Mutational analysis of a minibinder against UPF0147 protein CEE45_00835

The target was UPF0147 protein CEE45_00835 from the Asgard group.

Target sequence: MEDKIENSKMLLQQISSDHSVPKNIRRAAKEAYMAVTGKNSQEDDPPEVRANFAISILDEISQDPNCPLFARTKIWNILSQLETISAESQE

Starting binder sequence: MSIPERVIEVAKELREAVERRQRKLRETGEENDREANALLKIAILMLDALEKGVREIENGEPESGIAAEFSDEILDFMENVVERLRAQ

Here is the predicted structure of the unmutated complex.
């Protein structure tokens, strides 16, 4: 669980800091990062709630036609990791 | 190995891994496993992108469309998905 969270954070930072990525995608990646880390208004929320919020953001931008393939592949990988966290929390 | 050659090879490997995993879930009755389905969802999206690239390469257009967007880094991420599927 923690390894997946740390990997997701790393990938989100890579996207948000990569100026070859369109600005709207970079902003969304930063917003998802803040949700996962609890550095937004949701810092008291459980990890699965924070993961679900990040999932909704990332799912939207993964469908953006201006999202380059390298960013999309990172987003897809993050989504699979975050959905695993959400599923484990429902056990 | 060149990028176009890797695209073709990873597409084949990912297709085989997806089909194997889907078959295993059917055979074990685990078709509603959320973790497995989350990985399969992104694997299928990646496979769709790879197969579009393969068609462009096979049409003699490896510097055009989605085929031109592939890199060793992208293909490494996709091979990581292949390995995750194989481990399940």
């Amino acid at each position: 669980m923690e390894d997946k969270i740390e990997n997701s954070k790393m990938l989100l930072q890579q996207i948000s800091s990569d100026h070859s990525v369109p600005k709207n995608i970079r902003r969304a990646a930063k917003e998802a990062y803040m949700a996962v880390t609890g550095k937004n208004s949701q810092e008291d929320d459980p990890p699965e709630v924070r993961a679900n919020f990040a999932i909704s953001i990332l799912d939207e931008i993964s469908q953006d036609p201006n999202c380059p393939l390298f960013a999309r592949t990172k987003i897809w990988n993050i989504l699979s990791q975050l959905e695993t966290i959400s599923a484990e929390s429902q056990e | 190995m060149s990028i176009p050659e890797r695209v073709i090879e990873v597409a084949k490997e990912l297709r085989e891994a997806v089909e194997r995993r889907q078959r295993k879930l059917r055979e074990t009755g685990e078709e509603n496993d959320r973790e497995a389905n989350a990985l399969l969802k992104i694997a299928i999206l990646m496979l769709d992108a790879l197969e579009k690239g393969v068609r462009e390469i096979e049409n003699g257009e490896p510097e055009s469309g989605i085929a031109a967007e592939f890199s060793d880094e992208i293909l490494d991420f996709m091979e990581n998905v292949v390995e995750r599927l194989r481990a399940q």

All structures and effects on binding were computed with a model rather than measured.

1. The first variant introduced Ala38Ile + Glu69Ile + Met78Ile into the starting binder. Ala38 had rested on target Glu83, Glu69 had touched target Leu69 and hydrogen-bonded to its backbone, and Met78 had grazed target Thr73. The variant was a far poorer predicted binder and was discarded. It could not be placed reliably on the target, leaving the cause unresolved.

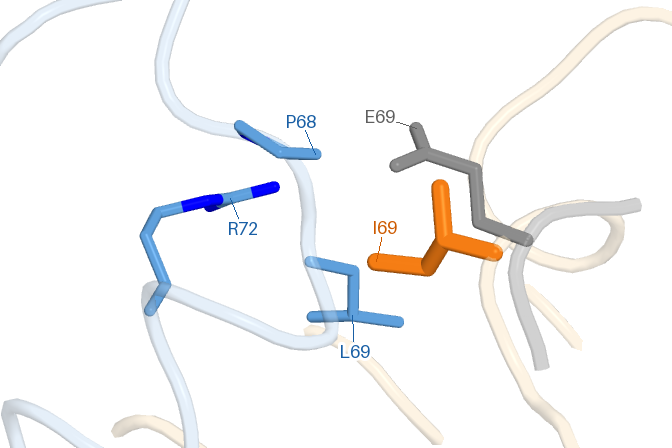
Glu69Ile is overlaid on the earlier pose near target Pro68, Leu69 and Arg72, with the old side chain gray, the new one orange and target residues blue. Here and below, any dashes link polar atoms that lie close in one sampled model; the text goes by what most predictions agree on, which may be fewer bonds.

2. Leu45Asp + Glu69Gln + Ile74Thr altered the binder's contacts with target Trp76, Leu69 and the Leu69/Phe70 pair, respectively. It scored above the starting design and became the parent sequence. Asp45 stayed against target Trp76 and added a hydrogen bond to target Gln63, Gln69 preserved the backbone bond, and Thr74 lay against target Leu69 and Thr73. The added polar contact may have helped, although no mutation was tested alone.

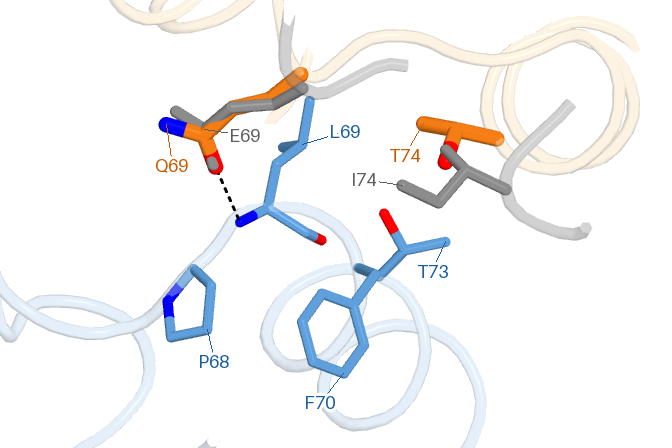
Ile74Thr and Glu69Gln are shown with target Pro68, Leu69, Phe70 and Thr73.

3. Phe70Trp enlarged a binder loop residue that leaned on target Leu69. By the model, this variant was less likely to bind than the parent sequence. Trp70 still reached that leucine, but binder Gln69 lost both its packing and its backbone hydrogen bond there, suggesting that the larger ring displaced its neighbor.

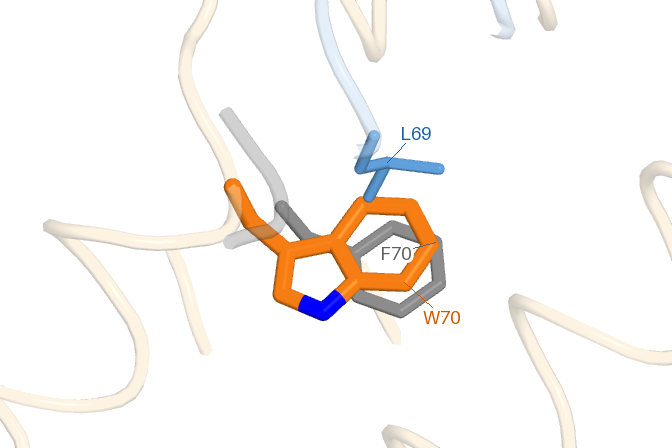
Phe70Trp is shown beside target Leu69.

4. Gln69Val + Phe70Met + Thr74Leu replaced three binder residues gathered around target Leu69, the last of which also met target Thr73. The combination was computed to be strongly unfavorable. Val69 and Met70 made no lasting contact, and Leu74 only brushed target Thr73. Hydrophobic character alone was apparently insufficient to hold this patch.

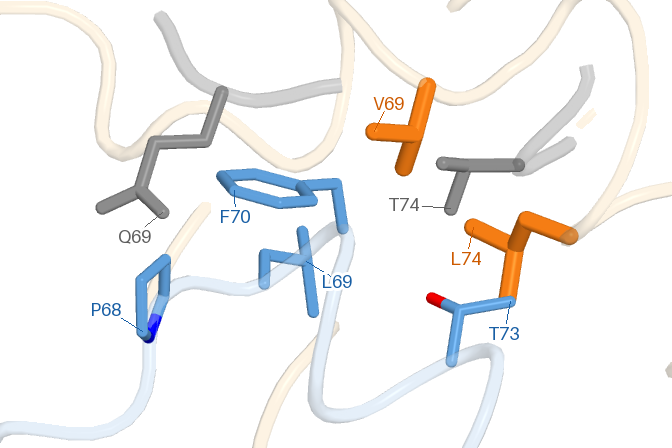
Thr74Leu and Gln69Val are shown with target Pro68, Leu69, Phe70 and Thr73.

5. The next variant was Asp33Asn + Glu35Val + Asp45His. Binder Asp33 had no stable partner, Glu35 skimmed target Thr84 and Ala87, and Asp45 engaged target Gln63 and Trp76. It scored below the parent sequence. Contacts at binder positions 33 and 35 were unchanged, but His45 lacked the hydrogen bond to target Gln63 and the binder shifted, either of which could have contributed.

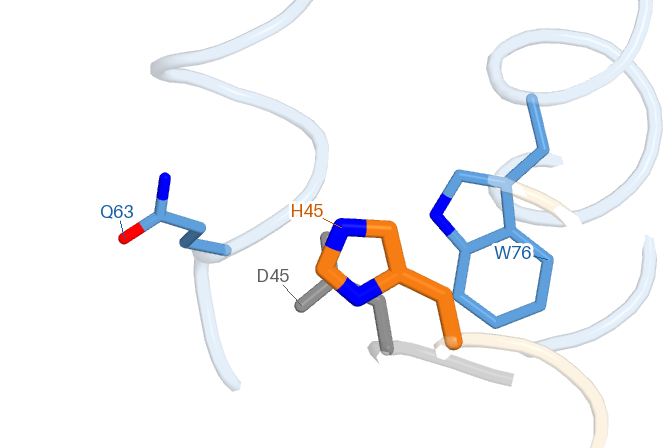
Asp45His is shown with target Gln63 and Trp76.

6. Lys41Gly + Ile42Leu + Asp45Val changed the binder's second helix, where Lys41 formed a salt bridge with target Asp59, Ile42 sat against target Trp76, Leu79 and Ser80, and Asp45 bonded to target Gln63. A much poorer predicted binder resulted. Both polar links disappeared, and Leu42 touched target Asn77 in place of Leu79. Besides these losses, the flexible glycine may have weakened the helix.

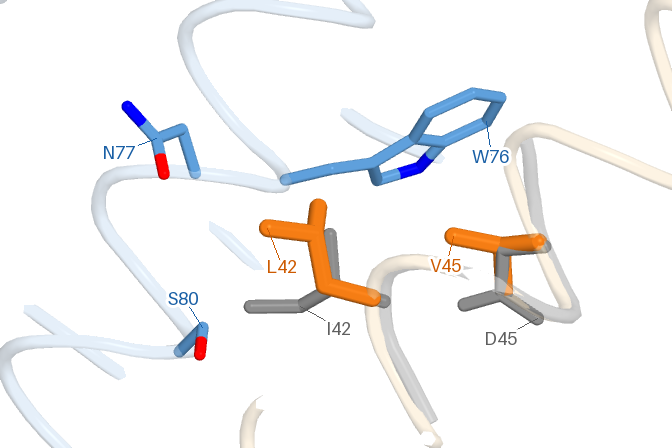
Ile42Leu and Asp45Val are shown with target Trp76, Asn77 and Ser80, with the old binder superimposed on the new pose.

7. Met46Gln placed an amide where the binder's methionine had lain against target Trp76. The variant scored far below the parent sequence. Gln46 still touched the tryptophan, but binder Phe77 left it for target Leu11 and Lys74. A polar group was probably ill suited to this nonpolar contact and disturbed the surrounding packing.

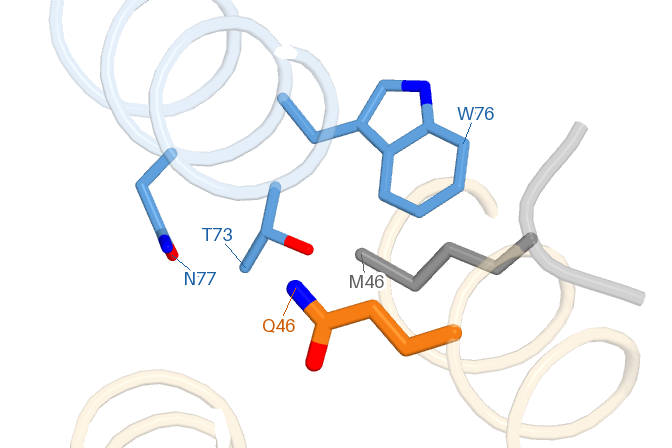
Met46Gln is shown with target Thr73, Trp76 and Asn77.

8. Ala38Arg substituted a long, positively charged side chain for the alanine resting on target Glu83. The mutation was computed to be favorable and was carried forward. Arg38 formed salt bridges with target Asp59 and Glu83 and lay along target Leu79, while binder Arg34 also paired with Glu83. The gain most likely came from complementing an acidic patch that alanine could not span.

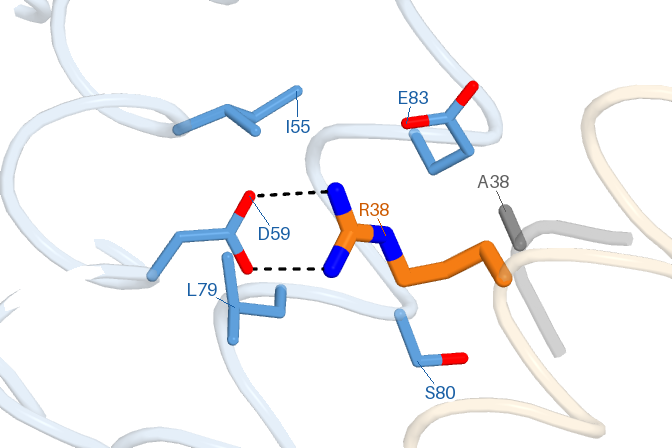
Ala38Arg is shown with target Ile55, Asp59, Leu79, Ser80 and Glu83.

9. Arg34Tyr + Arg38Ser + Arg84Gln exchanged three binder arginines. Arg34 had bonded to target Glu83 and Ser86, Arg38 to target Asp59 and Glu83, and Arg84 to target Ser80. The model rated the variant less likely to bind. Tyr34 hydrogen-bonded to target Glu83 and Ser38 touched it, whereas Gln84 had no consistent partner. Neutral contacts seemingly could not replace the salt bridges.

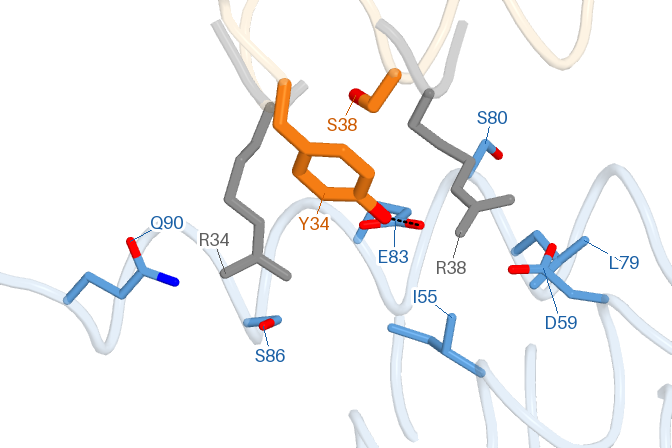
Arg34Tyr and Arg38Ser are shown with target residues including Asp59, Glu83 and Ser86.

10. Glu35Val + Met46Ala + Ala49Tyr followed. Binder Glu35 had hydrogen-bonded to target Thr84 and touched Ala87, Met46 had met target Trp76, and Ala49 had scarcely reached target Leu69. This variant was a far better predicted binder and became the parent sequence. Tyr49 lay against target Leu69, Arg72 and Trp76 and hydrogen-bonded to that arginine, Ala46 still met target Trp76, and Val35 touched target Glu83. The links from binder Lys41 to target Asp59 and from binder Asp45 to target Gln63 were lost. The tyrosine plausibly filled space beside the smaller alanine, but the individual contributions were not separated.

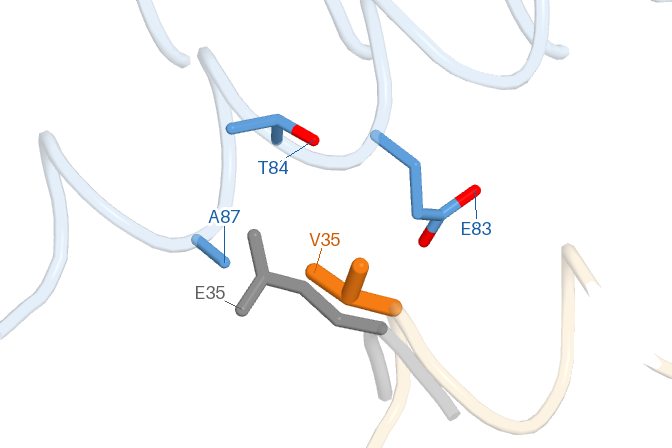
Glu35Val is shown with target Glu83, Thr84 and Ala87.

11. Arg38Ala + Ala46Gln + Gln69Glu changed the binder residues that bridged target Asp59 and Glu83, touched target Trp76 and bonded to the backbone of target Leu69, respectively. It scored far below the parent sequence. Ala38 made no salt bridges, Glu69 lost the backbone bond, and binder Arg34 gave up several contacts. Gln46 again set an amide against target Trp76, which probably added to the cost.

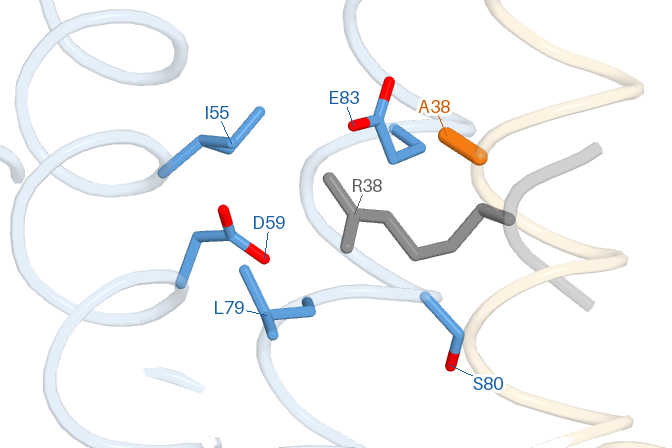
Arg38Ala is shown with target Ile55, Asp59, Leu79, Ser80 and Glu83.

12. In Arg34Ile + Ala46Phe + Gln69Trp, the replaced arginine had engaged target Asn52, Glu83, Ser86 and Ala87, the alanine target Trp76, and the glutamine target Leu69. Binding was much less likely by the model, which found no dependable arrangement of the complex. Lost polar bonds and added bulk were possible causes, but no contacts were available to confirm either.

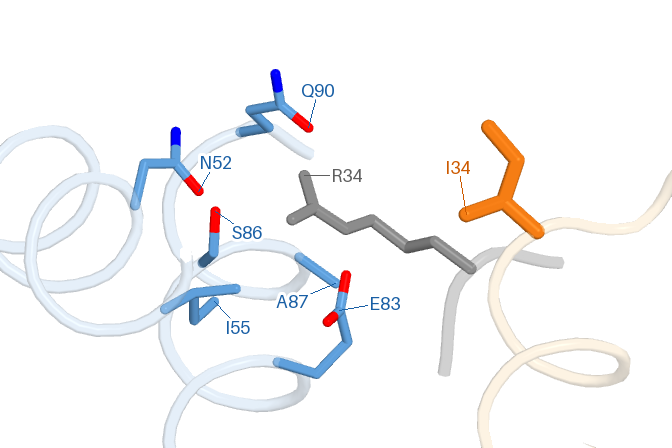
Arg34Ile is overlaid on the earlier pose near target residues including Asn52, Glu83 and Ser86.

13. Arg38Ala + Gln69Glu + Thr74Ile restored three starting residues. Binder Arg38 had paired with target Asp59 and Glu83, Gln69 with target Leu69, and Thr74 had touched target Leu69 and Thr73. The reversion was computed to be highly unfavorable. Glu69 kept the backbone bond this time, and Ile74 met target Leu69 and Phe70. The missing Arg38 salt bridges were a likely cause, even though binder Lys41 regained target Asp59.

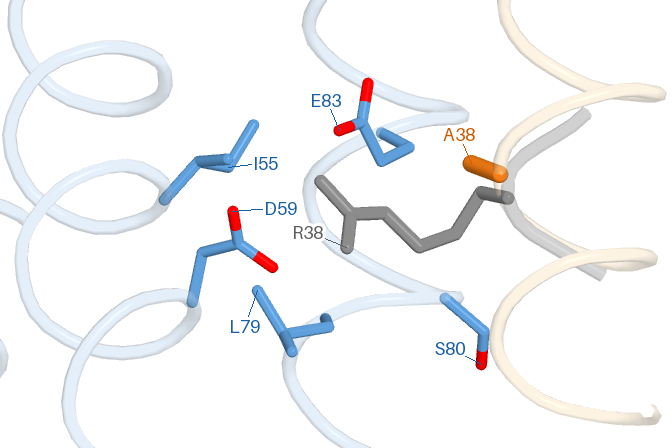
Arg38Ala is shown among target residues including Asp59, Leu79 and Glu83.

14. Tyr49Trp exchanged the binder ring that covered target Leu69, Arg72 and Trp76 and hydrogen-bonded to the arginine. The variant scored about level with the parent sequence, which was retained. Trp49 covered the same residues without the hydrogen bond, suggesting that aromatic packing mattered more here than the hydroxyl group.

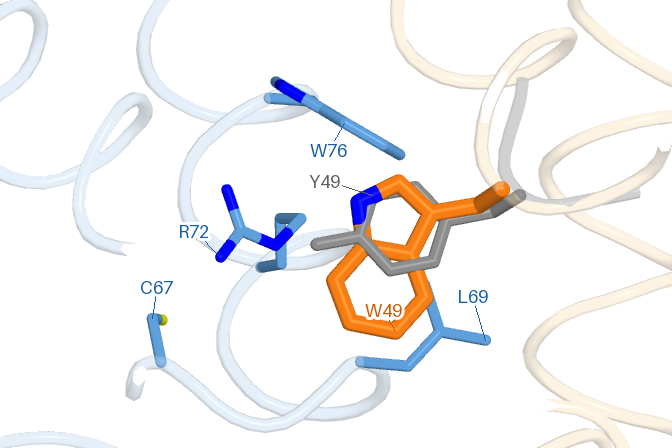
Tyr49Trp is shown with target Cys67, Leu69, Arg72 and Trp76.

15. Gln69Trp + Thr74Gln + Met78Phe enlarged three binder residues. Gln69 had bonded to the backbone of target Leu69, Thr74 had met target Leu69 and Thr73, and Met78 had grazed target Leu69 and Trp76. The result was a much poorer predicted binder. Gln74 added target Phe70 to its contacts and Phe78 settled on target Trp76, but Trp69 hardly reached the leucine. The extra packing perhaps could not offset a loosened loop.

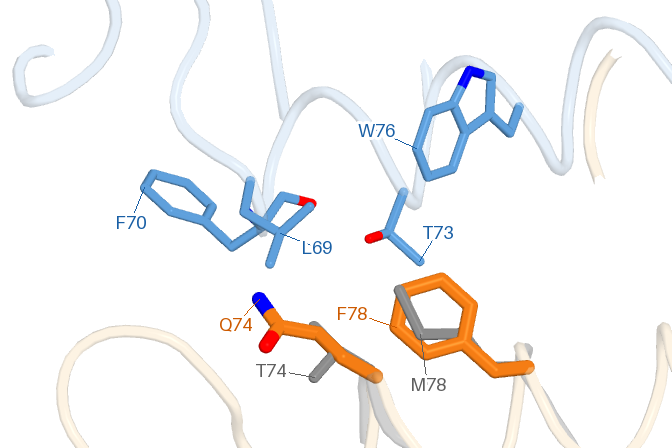
Thr74Gln and Met78Phe are shown with target Leu69, Phe70, Thr73 and Trp76.

16. Arg38Lys + Phe77Tyr + Arg84Pro altered, in order, the binder's bridge across target Asp59 and Glu83, its ring on target Thr73, Trp76 and Asn77, and its hydrogen bond to target Ser80. The variant scored far below the parent sequence. Lys38 kept both salt bridges but left target Leu79, Tyr77 contacted target Leu11, Lys74 and Asn77, and Pro84 lost the hydrogen bond. Proline may also have distorted the third helix, so the lysine could not be judged separately.

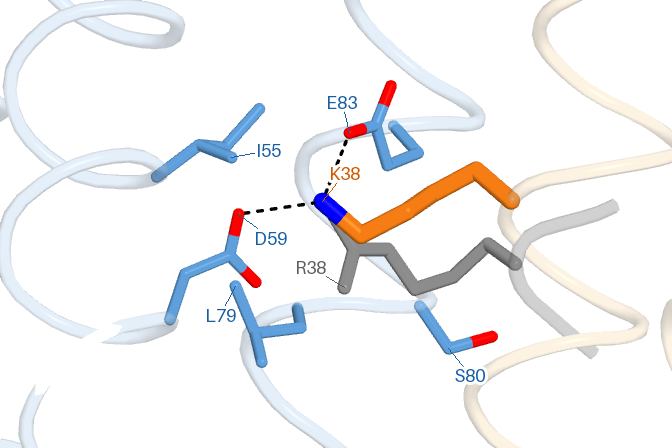
Arg38Lys is shown with target Ile55, Asp59, Leu79, Ser80 and Glu83.

17. Arg38Trp changed only the binder arginine that lay along target Leu79 and paired with target Asp59 and Glu83. It was computed to be strongly unfavorable. Trp38 rested on target Ser80 and Glu83 without salt bridges, and binder Arg34 and Val35 lost packing. This suggested that the site rewarded positive charge and reach rather than bulk.

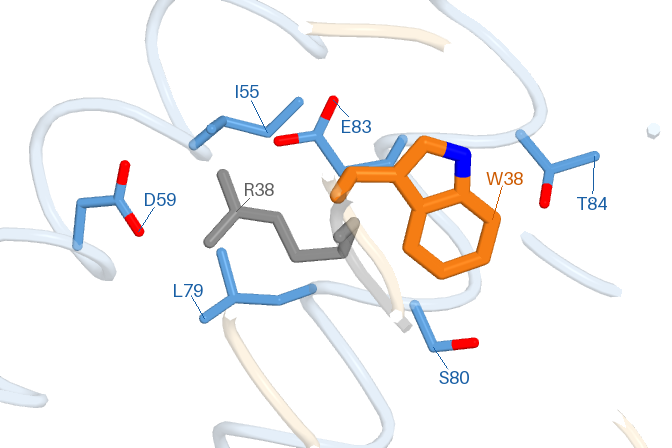
Arg38Trp is shown with target residues including Asp59, Ser80 and Glu83.

18. Arg34Asn + Phe70Met + Thr74His replaced the binder arginine bonded to target Asn52, Glu83 and Ser86, together with two residues lying against target Leu69. By the model, the variant was far less likely to bind. Its placement was too uncertain for contacts to explain the result, although both ends of the interface may have been weakened.

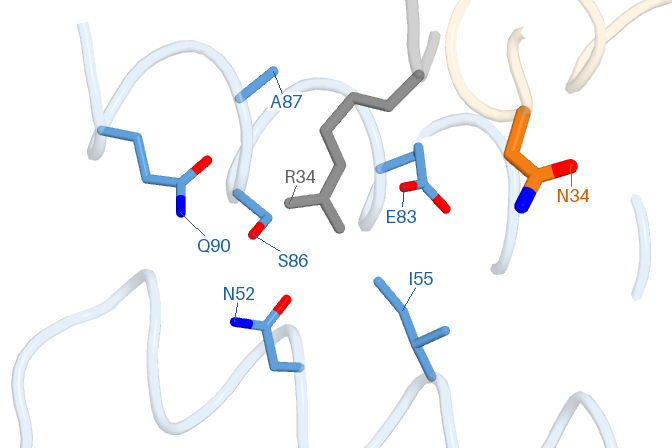
Arg34Asn is overlaid on the earlier pose near target residues including Asn52, Glu83 and Ser86.

The best design was variant 10, which carried Glu35Val + Ala38Arg + Leu45Asp + Met46Ala + Ala49Tyr + Glu69Gln + Ile74Thr, accumulated through variants 2, 8 and 10. It was a far better predicted binder than the starting design, and its interface was modelled with confidence.

Final binder sequence: MSIPERVIEVAKELREAVERRQRKLRETGEENDRVANRLLKIAIDALDYLEKGVREIENGEPESGIAAQFSDETLDFMENVVERLRAQ

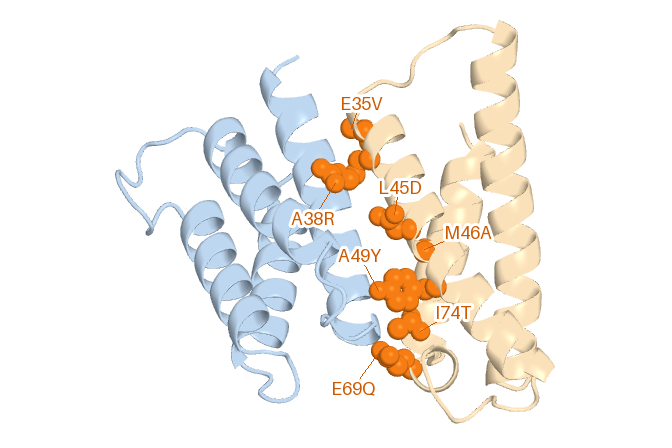
The final complex is shown with the target pale blue, the binder pale orange and side chains that differ from the start as orange spheres.

The predictions favored positive charge facing target Asp59 and Glu83. Binder Arg38, which bridged both, had the clearest support because it was tested through single mutations. Binder Arg34 extended this network to target Asn52 and Ser86, with Val35 packed alongside, and binder Arg84 hydrogen-bonded to target Ser80.

Around target Trp76 and Leu69, the predictions favored closely fitted, largely nonpolar packing. The binder supplied Ile42, a small Ala46, Phe77 and an aromatic residue at position 49, where tyrosine and tryptophan served about equally. Binder Asp45 also lay against the target tryptophan, although its own contribution was never isolated. Target Leu69 was further held by binder Phe70 and Thr74 and by a hydrogen bond from binder Gln69 to its backbone.

Single mutations argued against alanine or tryptophan at binder position 38, glutamine at 46 and tryptophan at 70. With less certainty, the combined mutations indicated that the model also disfavored removing Arg34, placing hydrophobic residues at position 69, and introducing glycine or proline into the binder's contacting helices.